The target is an ACT domain-containing protein from Pseudomonadota: MSSVLALKRNSSTVRYCFEADAEPGVLPRALELLAKRGLVPARVFAQADADLLSVEIEVEGLEPDTADHVGHCLSQIVGVRQTF

The starting design is a 75-residue minibinder: MFDDDDEDDDDIRLLRRRALRKLRIYLSYLRRRDRGGAAAAVVVLEMKFNPKRAGARRMWREVLRVLREAAEDDD

Predicted starting complex, target first:
Amino acid sequence: MSSVLALKRNSSTVRYCFEADAEPGVLPRALELLAKRGLVPARVFAQADADLLSVEIEVEGLEPDTADHVGHCLSQIVGVRQTF
Amino acid sequence: MFDDDDEDDDDIRLLRRRALRKLRIYLSYLRRRDRGGAAAAVVVLEMKFNPKRAGARRMWREVLRVLREAAEDDD
């Protein structure tokens, strides 16, 4: 049984993964969204291959409701195709 | 030279410089492709901001500065 520790793993680090158009403005918009909320990501990854940009952003220490709101905002960025 | 992060930690300064260089290359590559330029097959960017290391907040501020400059220079 490991259910009690799930809060410790899930609530301390959130990983946002999305695919977007490979245009120069997508990553800046995503990071500004974090900056507006005073959030410093632990890790930023981006890979551009042809017309596709794959992005992964890890943020530590987010409250669950804040994490959900940020995820929603990321999905609405112009150029974002799909969030995971 | 004016530098408000004057601690003697050359590893942190090097990591920050390399991360910013990679960010500028990434933005330049995508900007050239957006204008119809020839493209390399794949470009990868990875930046880590270890919150326990000195200079993590400075590196984040410098990343934001570069991103904002790129947005202003969108010619």
């Amino acid at each position: 049984m490991s259910s009690v520790l799930a809060l410790k793993r899930n609530s301390s680090t959130v990983r946002y993964c999305f695919e977007a158009d490979a245009e120069p403005g997508v990553l800046p918009r995503a990071l500004e969204l974090l900056a507006k909320r005073g959030l410093v990501p632990a890790r930023v990854f981006a890979q551009a291959d042809a017309d596709l940009l794959s992005v992964e952003i890890e943020v530590e220490g987010l409250e669950p409701d804040t994490a959900d709101h940020v995820g929603h905002c990321l999905s609405q960025i112009v150029g974002v195709r799909q969030t995971f | 030279m004016f530098d408000d992060d004057d601690e003697d930690d050359d590893d942190i300064r090097l990591l920050r410089r390399r991360a910013l260089r990679k960010l500028r290359i990434y933005l330049s590559y995508l900007r050239r492709r957006d204008r119809g330029g020839a493209a390399a097959a794949v470009v990868v960017l990875e930046m880590k901001f270890n919150p326990k290391r000195a200079g993590a907040r400075r590196m984040w501020r410098e990343v934001l500065r570069v991103l904002r400059e790129a947005a202003e220079d969108d010619d």

The site combines an exposed strand edge, running from target A42 to A48, with a neighbouring helix that carries target L27, P28, L31, E32 and A35. The starting binder pairs its own strand with that edge. Its first helix reaches the loops around target P24 and A50, and its second lies against the target helix. All structures and outcomes described here come from computation, not measurement.

Round 1 introduces Y26W and E46R. Binder Y26 rests against target L27, A46 and L53, while binder E46 touches target F45 and forms a salt bridge with target R43. The variant underperforms the starting design in silico. Tryptophan keeps the tyrosine's partners, but arginine loses the bridge, so the charge reversal is the likelier cost.

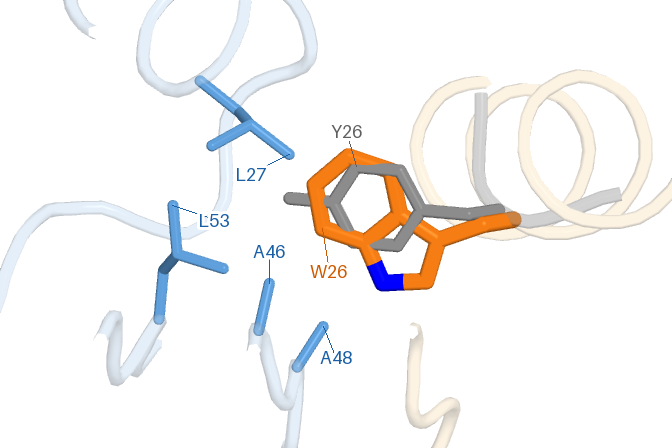
Y26W beside target L27, A46 and L53, with the old side chain gray, the new one orange and target residues blue. These views use one predicted model apiece and draw its polar contacts as dashes; the text counts only contacts that most of the models share.

Round 2 combines L30R, R33I and R68Y. Binder L30 contacts target A22, E23 and P24; binder R33 and R68 form salt bridges with target D51 and E32. In silico, the combination underperforms. Although the tyrosine hydrogen-bonds to target E32, both bridges and a hydrogen bond to target A50 disappear, which probably outweighs that gain.

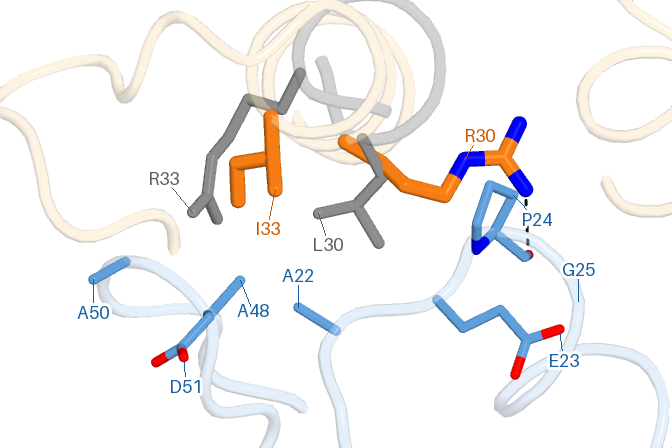
L30R and R33I near target E23, P24, A50 and D51.

In round 3, L27M and L30P alter first-helix leucines near target P24, and L67I alters a second-helix contact with target P28 and L31. This design underperforms severely in silico and cannot be placed reliably on the target. Proline, which lacks a backbone amide hydrogen, may disrupt the first helix.

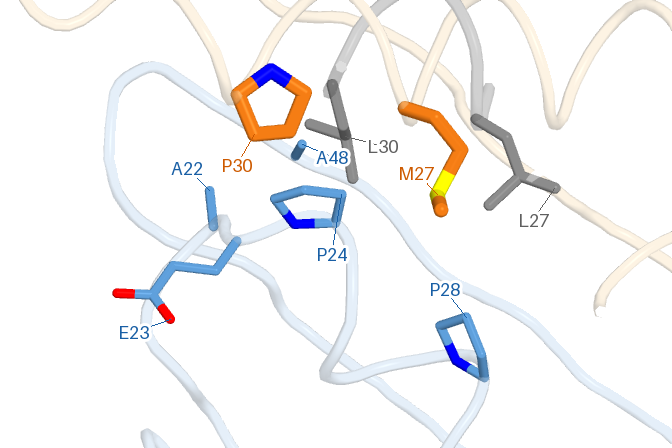
L30P and L27M with target A22, E23, P24 and P28.

Round 4 makes Y29L, R33W and L45E. Binder Y29 grazes target A48, binder R33 engages target A50 and D51, and binder L45 pairs its backbone with target A46. The result is marked underperformance in silico, with no dependable binding geometry. Losing a salt bridge and adding charge beside a nonpolar surface could both contribute.

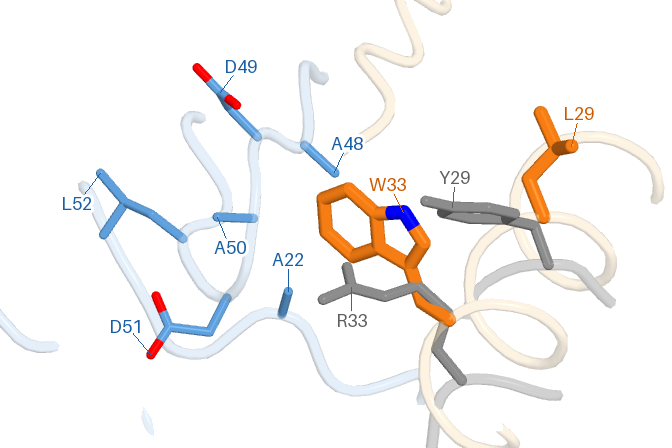
R33W and Y29L with target A48, A50 and D51.

Round 5 brings V42T, N50R and L64V. In the binder's loops, V42 touches target Q47 and D49 and N50 has no consistent partner; in its second helix, L64 meets target A35. The variant outperforms the starting design in silico and becomes the running best. Binder V64 now contacts target L31, E32 and A35, T42 keeps target Q47, and R50 stays unengaged. The binder also shifts, pairing its A41 and V43 with target A48 and A46. The shorter valine may let the helices settle together, though no mutation is isolated.

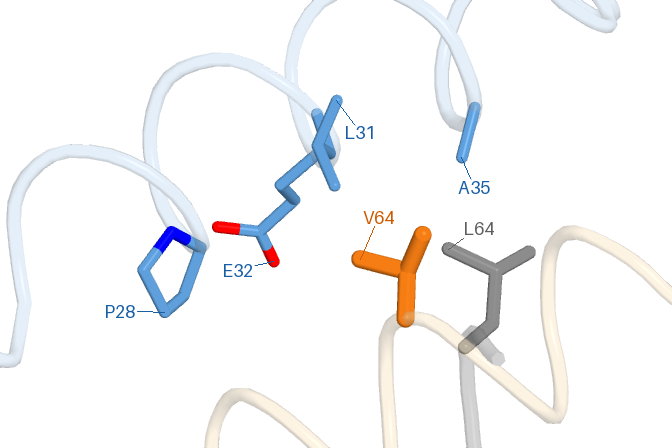
L64V among target P28, L31, E32 and A35.

Round 6 tests L27E and K48R on this design, where binder L27 touches target P24 and binder K48 skims target A42, E58 and E60. The pair underperforms in silico. The glutamate hydrogen-bonds to the backbone of target G25 and the strand pairing rearranges, but the arginine lies against target R43, suggesting repulsion between like charges.

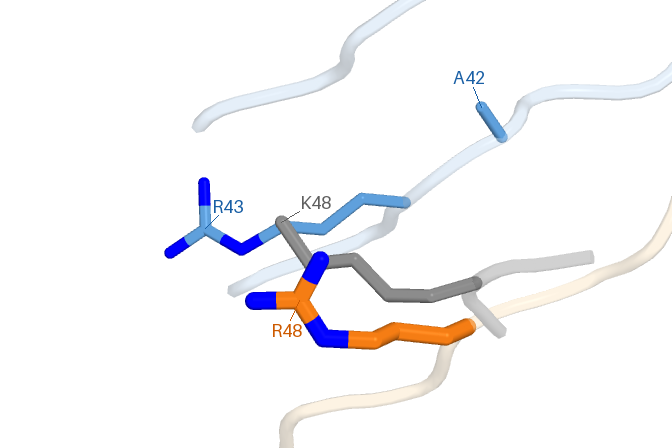
K48R near target A42 and R43, with the old binder superposed on the new pose.

In round 7, V44S replaces a strand residue touching target F45, and L67A shortens a helix residue touching target P28. In silico this outperforms the running best, and both mutations are carried forward. The binder moves again: its S44 meets target Q47, its A67 retains target P28, its T42 hydrogen-bonds to target D49, and its V43 pairs once more with target A48. Smaller side chains plausibly let strand and helix fit simultaneously.

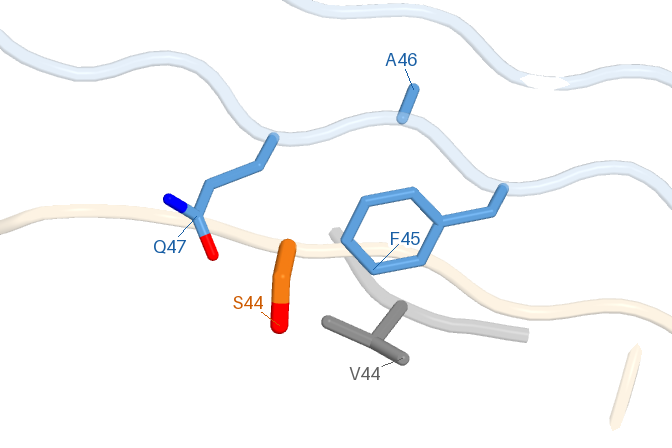
V44S along target F45, A46 and Q47, with the old binder superposed on the new pose.

Round 8 pairs M47I with A71W. Binder M47 has both backbone pairing and packing with target V44, and binder A71 touches target P28. The design underperforms in silico. Isoleucine keeps only the backbone pairing, while tryptophan spreads over target P24, G25, P28 and R29. Broader contact evidently need not mean a better fit.

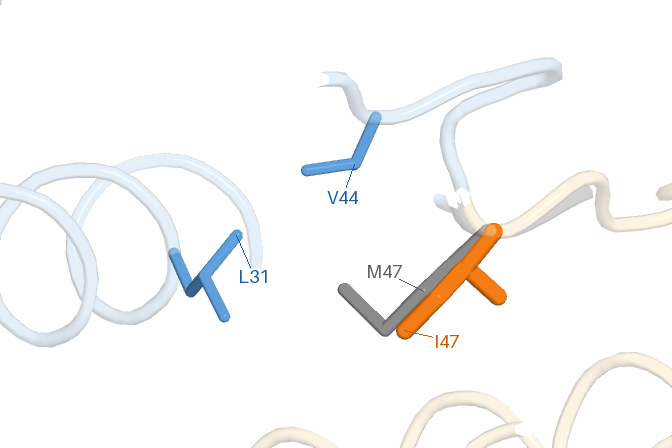
M47I beside target L31 and V44.

Round 9 again makes A71W at the contact with target P28, now with L45V, where the binder backbone pairs with target A46. It too underperforms in silico. Valine preserves that pairing and adds packing, while tryptophan reaches target P24, G25 and R29, and binder A67 leaves target P28. The shared tryptophan is the natural suspect.

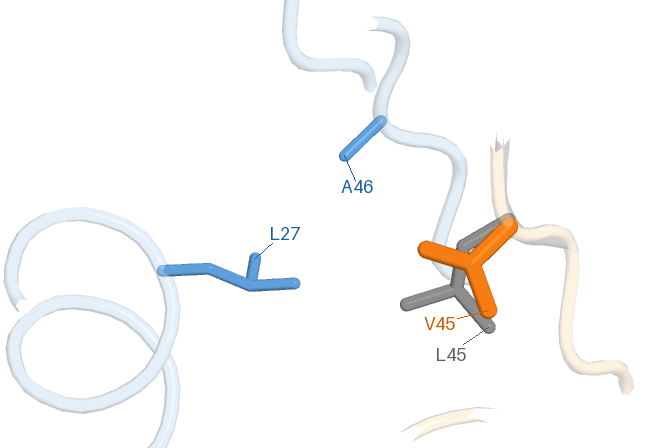
L45V beside target L27 and A46.

Round 10 applies T42V and W60I. Binder T42 hydrogen-bonds to target D49. Binder W60, on the second helix, covers target L31, L34, A35, V40 and P41 and hydrogen-bonds to the backbone of target L39. Underperformance in silico follows. Both hydrogen bonds vanish and isoleucine reaches only target V40 and P41, apparently being too small to span this hydrophobic patch.

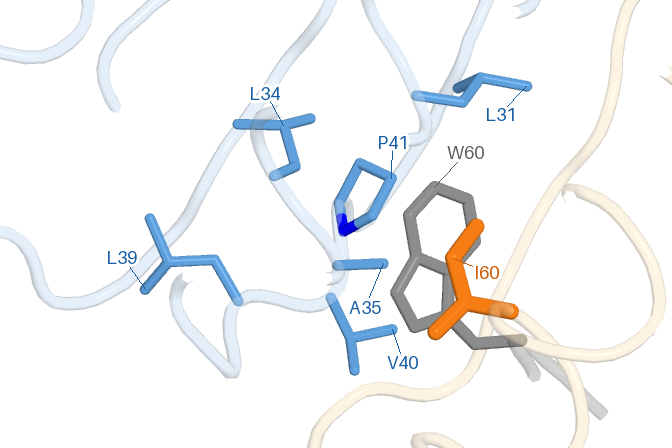
W60I with target L31, L34, A35, L39, V40 and P41.

Round 11 combines F49I, A56F and W60V. Binder F49 lies on target P41 and V44, binder A56 brushes target V40, and binder W60 fills the adjoining patch. The variant underperforms by a wide margin in silico. Valine retains only target A35 and isoleucine loses target V44; the new phenylalanine, on target V40 and P41, seems unable to compensate.

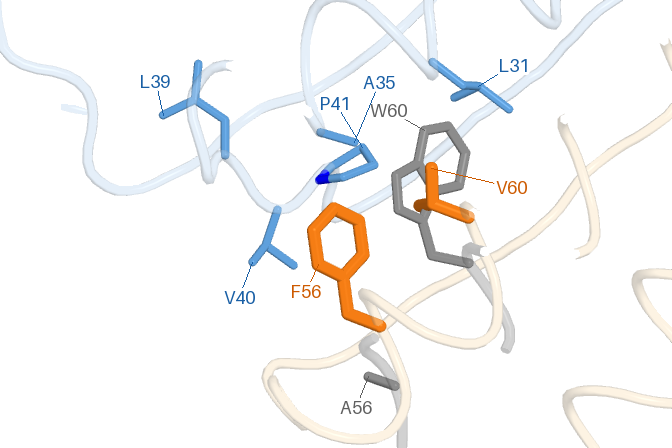
W60V and A56F near target A35, V40 and P41, with the old binder superposed on the new pose.

In round 12, W60L changes the same tryptophan, P51R a loop contact with target V40 and A42, and A71Y a contact with target P28. In silico, the set underperforms heavily. Arginine turns to target E60, tyrosine hardly reaches target P24, and leucine gives up target L31, L34 and the L39 hydrogen bond. An aliphatic residue again appears a poor substitute for the indole ring.

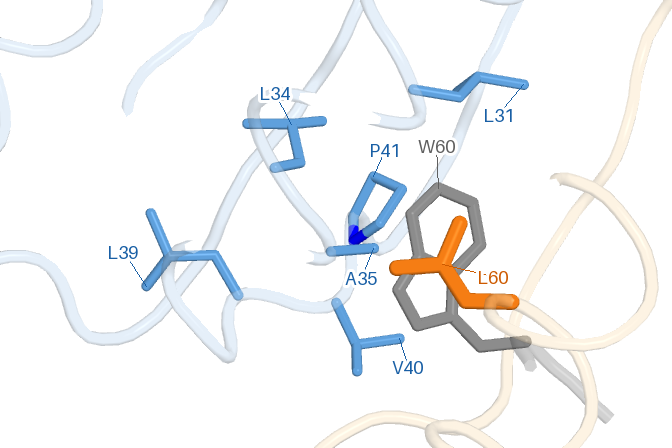
W60L with target L31, L34, A35, L39, V40 and P41.

Round 13 makes M47Q and A67G, at binder positions touching target V44 and P28 respectively. The variant roughly matches the running best in silico and is not adopted. Glutamine keeps the backbone pairing without the packing, and glycine makes only marginal contact. Methionine's packing thus looks dispensable, which points further toward A71W in round 8.

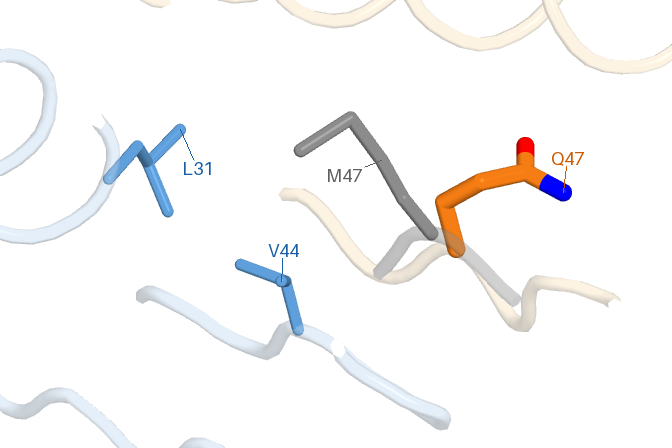
M47Q beside target L31 and V44.

Round 14 introduces Y26K, E46D and A56L. The original residues respectively cover target L27, A46 and L53, bridge to target R43, and graze target V40. The design greatly underperforms in silico, and its placement is uncertain. Lysine probably suits the tyrosine's nonpolar surroundings poorly, and aspartate may be too short for the bridge.

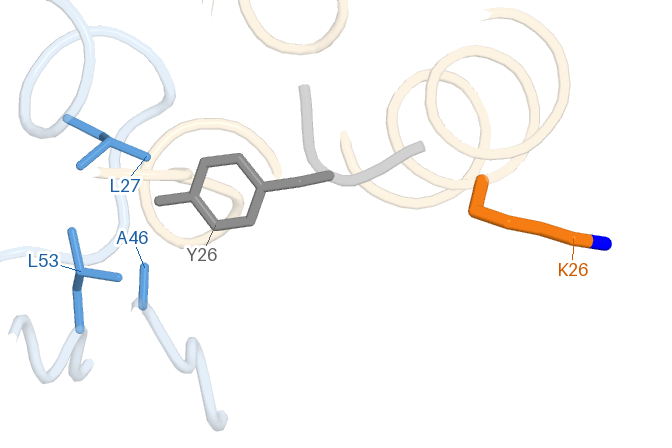
Y26K near target L27, A46 and L53, with the variant superposed on the earlier design's pose.

Round 15 tests A67W and D74L in the second helix, where binder A67 touches target P28 and binder D74 has no lasting contact. Here the in silico underperformance is large. Tryptophan contacts target L27, P28 and L31, and leucine finds target P24, but binder Y26 loses target A46 and binder F49 loses target V44. Bulk between the helices may displace contacts elsewhere.

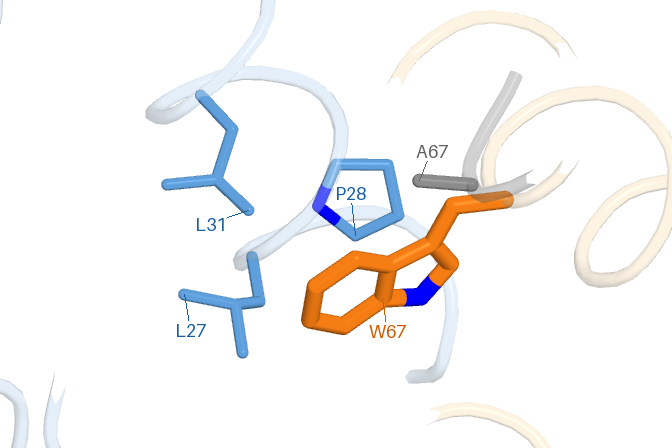
A67W against target L27, P28 and L31.

In round 16, L45E and E46R change adjacent strand residues, one paired with target A46 and the other bridged to target R43. The variant underperforms sharply in silico, yielding no trustworthy arrangement. Each mutation has appeared in an earlier underperforming design, consistent with a need for nonpolar character at binder position 45 and negative charge at 46.

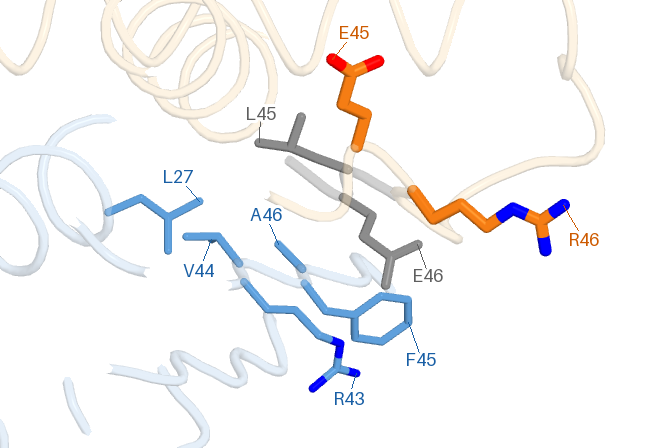
E46R and L45E with target L27, R43, F45 and A46.

Round 17 makes V43Y and E46W, where binder V43 pairs with target A48 and binder E46 bridges to target R43. In silico it underperforms substantially. The pairing and bridge are both lost; tyrosine only skims target A46 and Q47, and tryptophan rests on target F45. Large rings here probably disturb the strand's alignment.

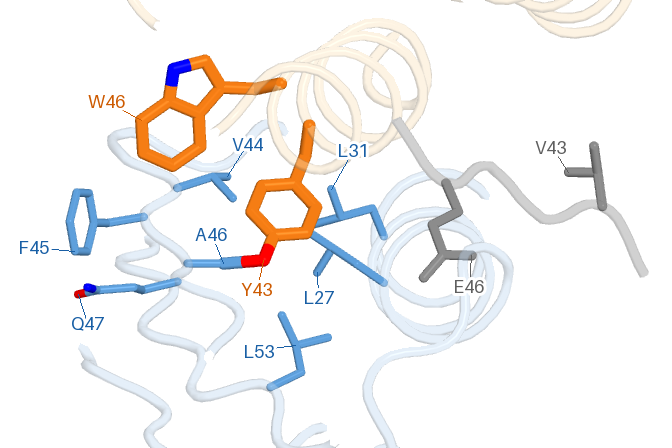
V43Y and E46W along target F45, A46 and Q47, with the old binder superposed on the new pose.

Round 18 combines L27K, R57E and D74N. Binder L27 touches target P28, binder R57 touches target V40 and hydrogen-bonds to the backbone of target G38, and binder D74 is unengaged. The design strongly underperforms in silico. Lysine holds no stable contact, asparagine grazes target P24, and glutamate keeps target V40 but cannot donate the hydrogen bond. Either lost interaction could matter.

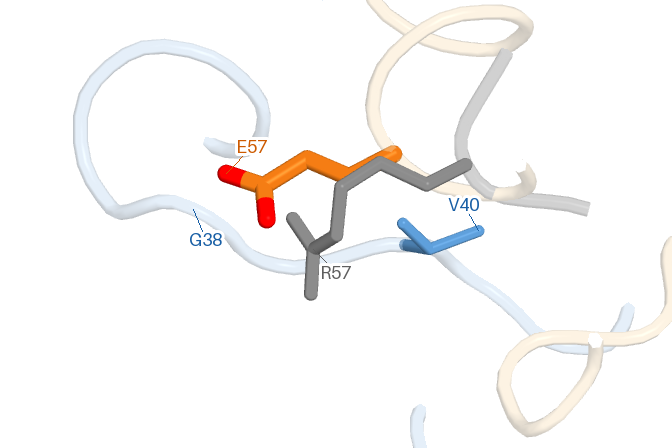
R57E beside target G38 and V40.

Round 19 applies M47I, V64L and A71W, at contacts with target V44, A35 and P28 respectively. The combination underperforms in silico. Leucine adds target L31 and tryptophan adds target R29, while isoleucine loses its packing and binder R57 its contact with target V40. Extra bulk on the second helix may be responsible, but the contacts do not settle the cause.

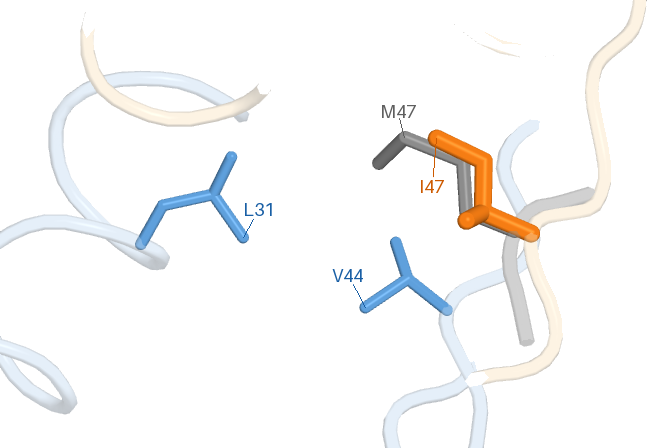
M47I with target L31 and V44.

The overall best is the round 7 design, which carries V42T, V44S, N50R, L64V and L67A, has a confidently predicted interface, and far outperforms the starting design in silico: MFDDDDEDDDDIRLLRRRALRKLRIYLSYLRRRDRGGAAAATVSLEMKFRPKRAGARRMWREVVRVAREAAEDDD

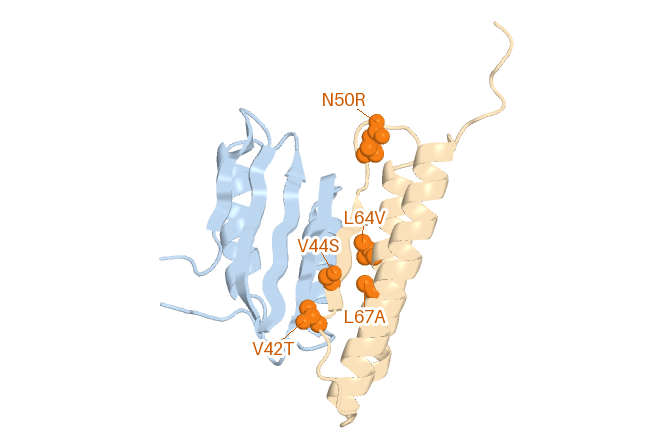
The final complex, with the target pale blue, the binder pale orange and side chains that differ from the start as orange spheres.

Against this target, the predictions favor a binder whose backbone at positions 43, 45, 47 and 49 pairs with target A48, A46, V44 and A42, flanked by aromatic anchors. Binder W60 spans the hydrophobic patch between target L31 and P41, binder Y26 covers target L27, A46 and L53, and binder F49 rests on target P41 and V44. Around these, they favor matched polar partners: binder E46, R33 and R68 opposite target R43, D51 and E32, with hydrogen bonds from binder T42 and R57 to target D49 and G38.

They also favor small side chains at binder positions 44, 64, 67 and 71. They disfavor large rings at binder 43, 67 and 71, smaller replacements for binder W60, proline in the first helix, charge at binder 26, 27 or 45, and arginine beside target R43. Because the mutations are tested in groups, each of these preferences remains an inference.